A phenylalanine in a loop is the only aromatic residue at this site on the bacterial ribonuclease VapC, a mostly helical surface that mixes aliphatic and charged side chains. The binder is an 86-residue minibinder. All structures and binding effects described here are computed, and however believable they look, none has been measured.

Target sequence: MSKIVLDASALLALIHREPGQEIVADAVVESVISAVNLAEVIGKLAERGVPLDRAEAIALSFGIEVVSLDAGLAARAGQLRPSTRSAGLSLGDRCCLATAMALGLPALTAEAAWEPLADILGVDVRNIRPRGH

Starting binder sequence: SLKGLYDNETLFHEGVGIMWLIVQKAGMSKEEFNRKFKAFLDALSPEHRRLFDKILDKLYAASKKKGAELTDEEVDKVYDEVMKKR

Backbone model:
Amino acid sequence: MSKIVLDASALLALIHREPGQEIVADAVVESVISAVNLAEVIGKLAERGVPLDRAEAIALSFGIEVVSLDAGLAARAGQLRPSTRSAGLSLGDRCCLATAMALGLPALTAEAAWEPLADILGVDVRNIRPRGH
Amino acid sequence: SLKGLYDNETLFHEGVGIMWLIVQKAGMSKEEFNRKFKAFLDALSPEHRRLFDKILDKLYAASKKKGAELTDEEVDKVYDEVMKKR
Repeated sequence: MSKIVLDASALLALIHREPGQEIVADAVVESVISAVNLAEVIGKLAERGVPLDRAEAIALSFGIEVVSLDAGLAARAGQLRPSTRSAGLSLGDRCCLATAMALGLPALTAEAAWEPLADILGVDVRNIRPRGH
Repeated sequence: SLKGLYDNETLFHEGVGIMWLIVQKAGMSKEEFNRKFKAFLDALSPEHRRLFDKILDKLYAASKKKGAELTDEEVDKVYDEVMKKR
């Protein structure tokens, strides 16, 4: 079993066939996403003109397990703000990290800013984009 | 509900490409694909389900013959061939 937690940038890379999509394609069958990151993906698709019902259906068509944001996960995401503030992580980014930490799973992202945080937070952070992407 | 999502030709084409990428990278057999992505398959119209089955069979065959992963251009060529004859 090799479950991994996707952030919004990783799932969008697969949907839009962006660099790093191959790493996401390999992982997606066994993956998890925070409901907050799912909302981000749907919102980004809607911004590109995809009708909202279609955007939701596309995001869910990959069989990804969705993790709800309960008060405990919300509190953990909030508690991450001081340690992640200088790297500029959004609430959604912190929800992804909080989910990964709570489940003991790696986090998969396209964002380089997360990599220095891995040791500080004790979370396995994996980037889908090698340098220069 | 995914019903009817992929009746749009552009979304069907993109869906084929993404599903094949998943199959290639995960090393997924057709049987495993059918099991794991049943919701996607069930959402296709009968016509698109038939076309997808043909496309998928040709993609597996082309990949086996090449002995390597197919490029996006090679996938598109198979897609176009099947859709031309529908």

Residues belong to the binder unless marked as the target's. The starting design has no reliable placement on VapC, so what its residues touch is unknown.

## Variant 1: L5V and F37E

L5V shortens a loop leucine, and F37E puts an acid in place of a phenylalanine on helix 2. The pair is predicted to bind more weakly than the start and is dropped. The binder's placement remains uncertain, and neither mutation can be blamed alone.

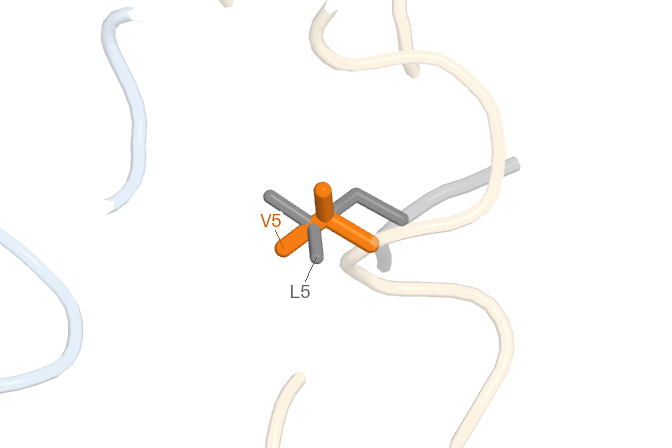
L5V is shown with the old binder laid onto the new pose, the old side chain gray and the new one orange; target residues, blue in close-ups, are too distant to be drawn here. Each close-up shows one of several predicted models, with close polar atoms joined by dashes; the text goes by what most predictions agree on, which may be fewer bonds.

## Variant 2: F37Q

The same phenylalanine becomes a neutral glutamine. Predicted affinity falls, and the start remains the best design so far. There is no dependable pose to inspect, but both polar replacements are consistent with a need for hydrophobic bulk here.

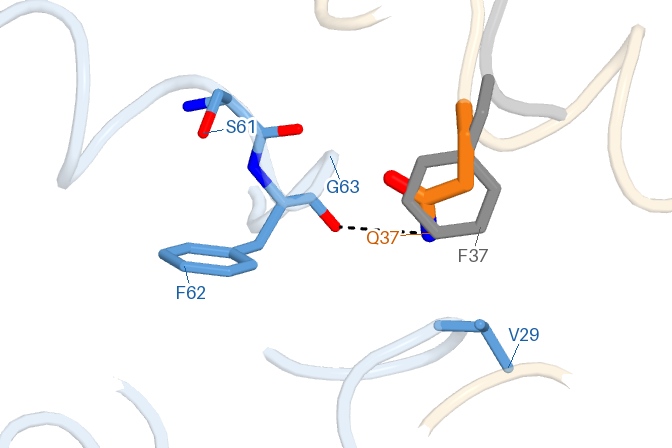
F37Q is shown with target V29, S61, F62 and G63.

## Variant 3: L21Y

On helix 1, L21Y trades leucine for a larger aromatic side chain with a hydroxyl. The mutation is expected to hurt, so leucine stays. The ring may be harder to accommodate, though the complex is too uncertain to show this.

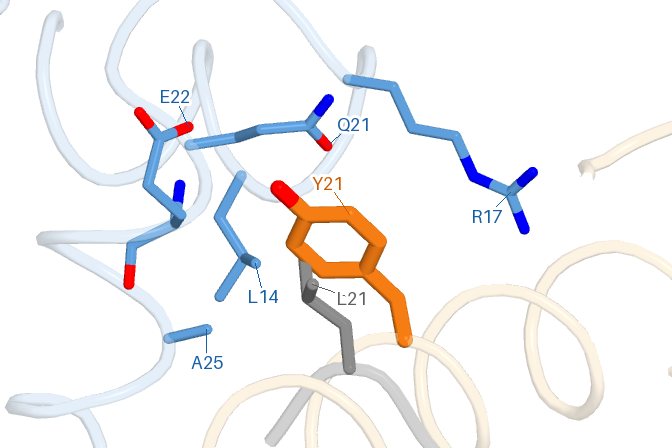
L21Y is shown with target L14, R17, Q21, E22 and A25.

## Variant 4: L5V and A62L

L5V returns, now with A62L, which enlarges an alanine on helix 3. Predicted affinity is about the same as for the start, and neither mutation is kept. V5 rests against target R54 and A57 and makes a backbone hydrogen bond to that arginine, while L62 finds no lasting partner on the target. Plausible contacts evidently do not guarantee a better design.

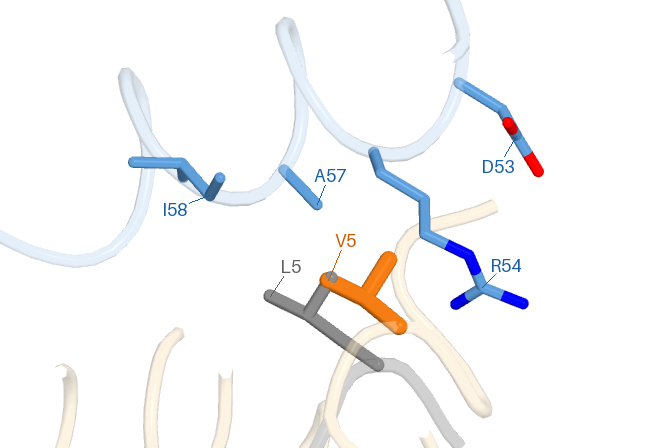
L5V is shown with target D53, R54, A57 and I58.

## Variant 5: K25Y

K25Y replaces a flexible, positively charged lysine on helix 1 with tyrosine. This is predicted to diminish binding relative to the start, and lysine is retained. Losing the charge could matter, but no trustworthy contacts are available to check.

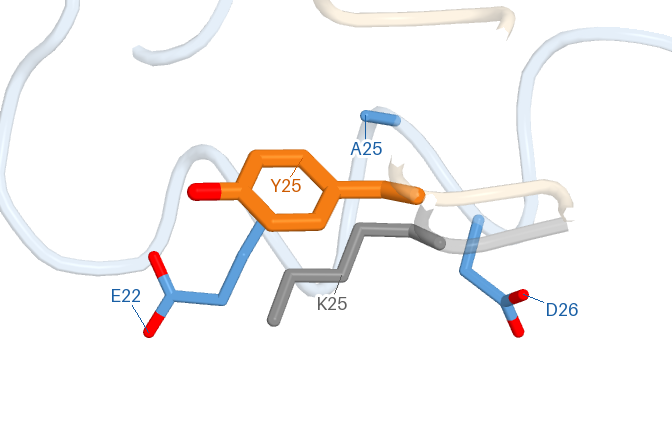
K25Y is shown with target E22, A25 and D26.

## Variant 6: K36Y

The same exchange is made at K36, on helix 2. The variant is predicted to bind more weakly than the start and is set aside. It does not settle into a clear position, which leaves the cause open.

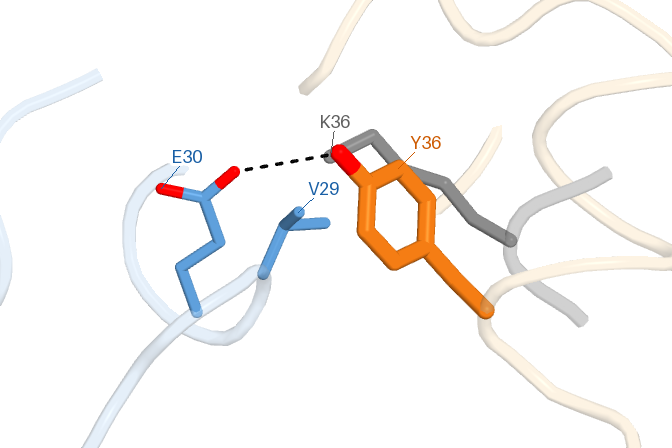
K36Y is shown with target V29 and E30.

## Variant 7: M19V

M19V swaps a long methionine on helix 1 for a short, branched valine. Predicted affinity falls, leaving the start in place. The pose is again unresolved; valine's shorter reach and its lower preference for helices are both possible reasons.

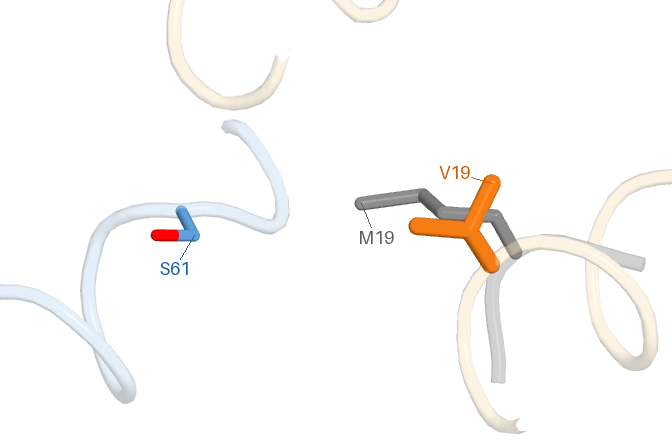
M19V is shown with target S61.

## Variant 8: G17H

G17H adds an imidazole ring where helix 1 has no side chain. This variant is predicted to bind far more tightly and becomes the best design so far.

The binder now has a well-defined pose, in which H17 lies against target R17 and hydrogen-bonds to it. A neutral histidine can accept a hydrogen bond from arginine while offering it a flat surface, which probably helps fix the helix in place. Replacing glycine may also steady the helix itself.

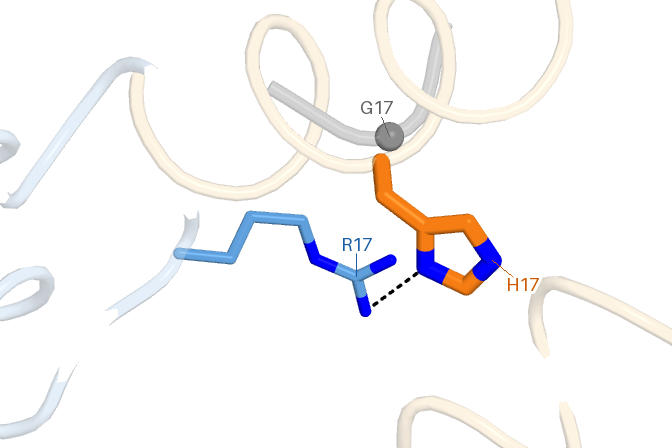
G17H is shown with target R17.

## Variant 9: K25F and M28Q

K25F replaces a lysine lying along target E22, A25 and D26, and M28Q replaces a loop methionine touching target V29. Together they are expected to hurt badly, and both are dropped.

F25 touches only target E22, while Q28 still meets target V29. New contacts from L2 to target A57 and from A26 to target V29 do not compensate. As with K25Y, a ring may suit this acidic patch less well than lysine does, although M28Q could share the blame.

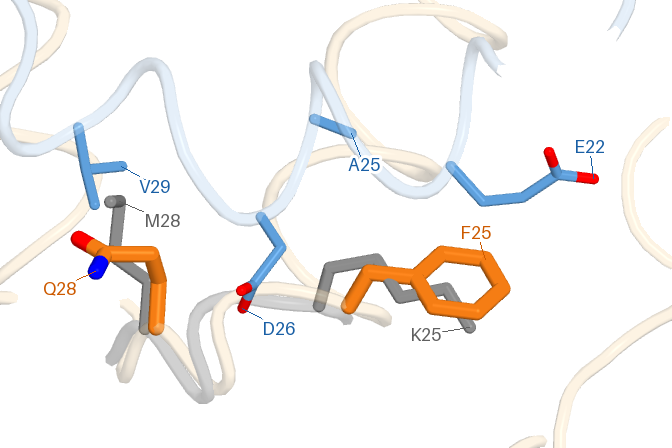
K25F and M28Q are shown with target E22, A25, D26 and V29.

## Variant 10: L5S and I22H

L5S changes a loop residue with no persistent target contact, while I22H changes an isoleucine nestled against target A25, V28 and F62. Predicted affinity falls sharply, so the G17H design stands. The binder loses its defined placement. A polar ring in that hydrophobic patch is the likelier cause, but the two mutations are not tested separately.

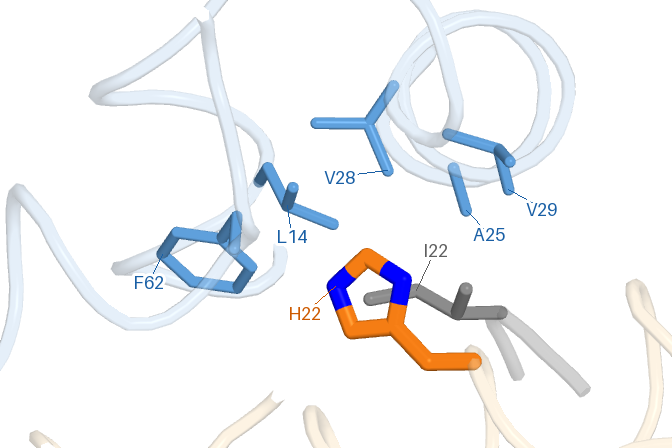
I22H is shown with target L14, A25, V28, V29 and F62.

## Variant 11: H17E and L21Q

H17E removes the histidine bonded to target R17, and L21Q replaces a leucine resting on target Q21, E22 and A25. The result is predicted to bind far more weakly and is discarded. No reliable pose remains. Glutamate could in principle pair with arginine, but the loss of the ring, of leucine's nonpolar surface, or of both apparently outweighs any such attraction.

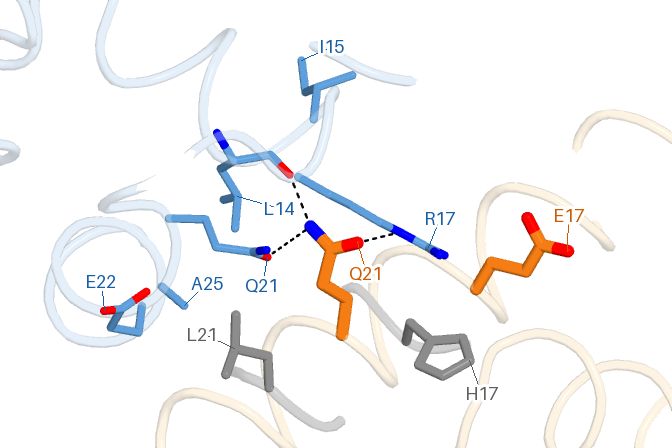
H17E and L21Q are shown with target L14, I15, R17, Q21, E22 and A25.

## Variant 12: I22W

I22W puts the largest side chain where isoleucine meets target A25, V28 and F62. It is predicted to diminish binding greatly, and isoleucine stays. The binder can no longer be placed with confidence. Since tryptophan is largely hydrophobic, this result and the I22H variant suggest that shape matters here, with a compact aliphatic group fitting better than a ring.

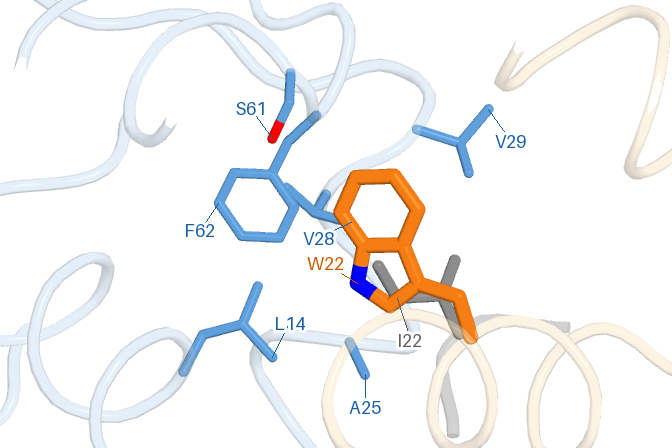
I22W is shown with target L14, A25, V28, V29, S61 and F62.

## Variant 13: N8E and A43M

N8E makes an acid of a helix 1 asparagine that only grazes target R54. A43M lengthens a helix 2 alanine that has no regular contact with the target. The pair is predicted to boost binding, and both join G17H in the best design so far.

M43 reaches target A57 and I58, while E8 still just brushes target R54. Elsewhere, L11 gains contact with target R54, and A39 with target S61. Methionine's added hydrophobic contact is a reasonable explanation, but glutamate's attraction to arginine may also contribute, and neither is isolated.

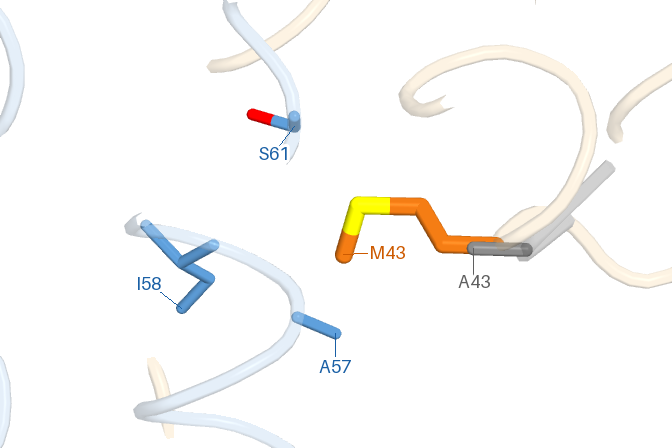
A43M is shown with target A57, I58 and S61.

## Variant 14: I18Y

I18Y places tyrosine where a helix 1 isoleucine sits among target L14, I15, R17 and F62. Predicted affinity is essentially unchanged, and the mutation is not carried forward.

Y18 keeps target L14, I15 and F62 but leaves the arginine. L11 picks up target V50, I22 picks up target L14, and M43 adds a backbone hydrogen bond to target R54. Meanwhile, E14 loses its salt bridge with target R17, and F37 loses target V29. These gains and losses seem to cancel.

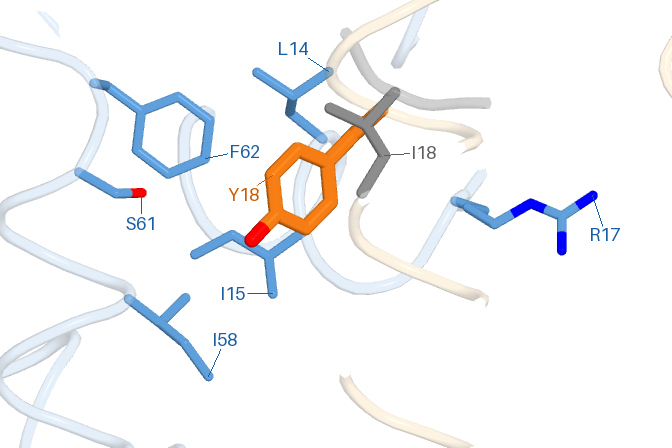
I18Y is shown with target L14, I15, R17, I58, S61 and F62.

## Variant 15: L2K

L2K puts a charge near the binder's N-terminus, where leucine has no consistent target contact. It is expected neither to help nor to hurt, and is left out. K2 only skims target H16 and R48, probably too lightly to matter.

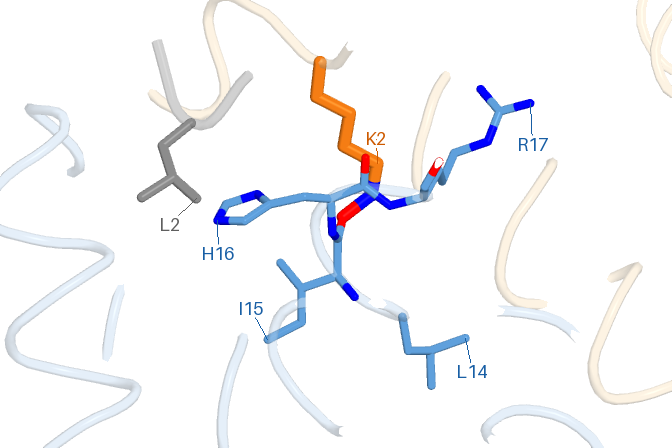
L2K is shown with target L14, I15, H16 and R17, with the old binder laid onto the new pose.

## Variant 16: L11M

L11M exchanges a helix 1 leucine, which touches target R54 and I58, for an unbranched methionine. Predicted affinity rises, and the mutation is kept.

M11 contacts only target I58, while target R54 gains packing from Y6 and a backbone hydrogen bond with M43. The more flexible side chain may let its neighbours settle around the arginine, which would make the benefit indirect.

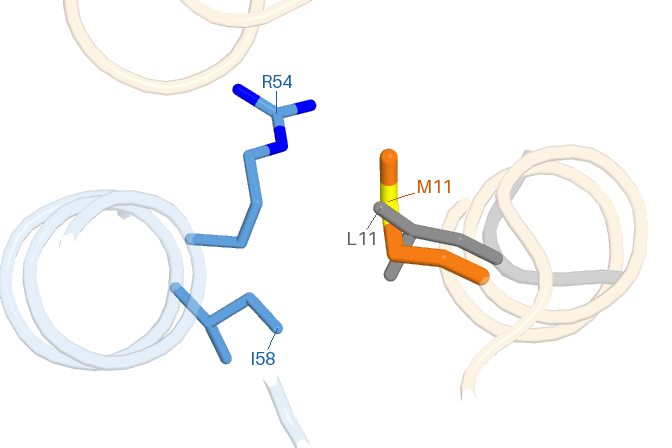
L11M is shown with target R54 and I58.

## The final design and what the target wants

The best design overall is variant 16, which carries N8E, L11M, G17H and A43M. It has a confidently modelled interface and is predicted to bind far more tightly than the start.

Final binder sequence: SLKGLYDEETMFHEGVHIMWLIVQKAGMSKEEFNRKFKAFLDMLSPEHRRLFDKILDKLYAASKKKGAELTDEEVDKVYDEVMKKR

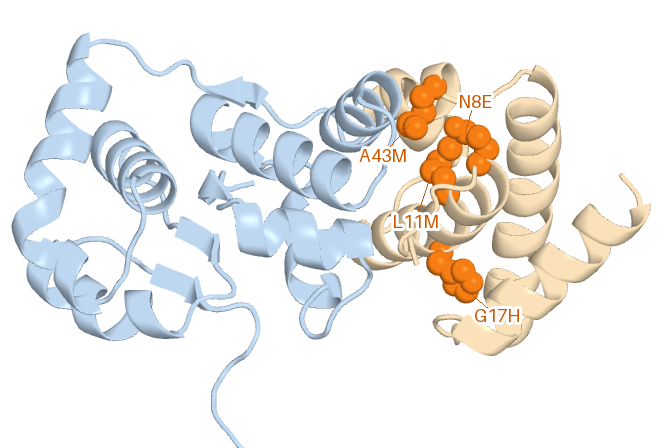
The whole final complex is shown with the target pale blue, the binder pale orange and the side chains that differ from the start as orange spheres.

The predictions favor a binder that engages target R17. Histidine at position 17 gives the largest predicted gain, and in the final model E14 and D72 form salt bridges with the same arginine. Beside it, helix 1 should present hydrophobic side chains: I18, M19 and I22 gather around target F62, and L21 covers target Q21, E22 and A25. Helix 2 extends this surface, with F37 on target V29 and F62, and A39 and F40 on target S61.

Around target I58, the favored design has flexible methionines at positions 11 and 43. Nearby, Y6 lies on target V50, P51 and R54, and E8 now forms a salt bridge with target R54, though the support for E8 and M43 is joint. Lysines appear to suit the acidic patches, with K25 against target D26 and K36 forming a salt bridge with target E30.

The predictions argue against glycine at position 17, valine at 19, rings at 21, 22, 25 or 36, and polar residues at 37. Position 18 tolerates tyrosine without gain, and the mutations tried at binder positions 2, 5 and 62 show no benefit. Position 22 appears especially sensitive and is best kept compact and aliphatic.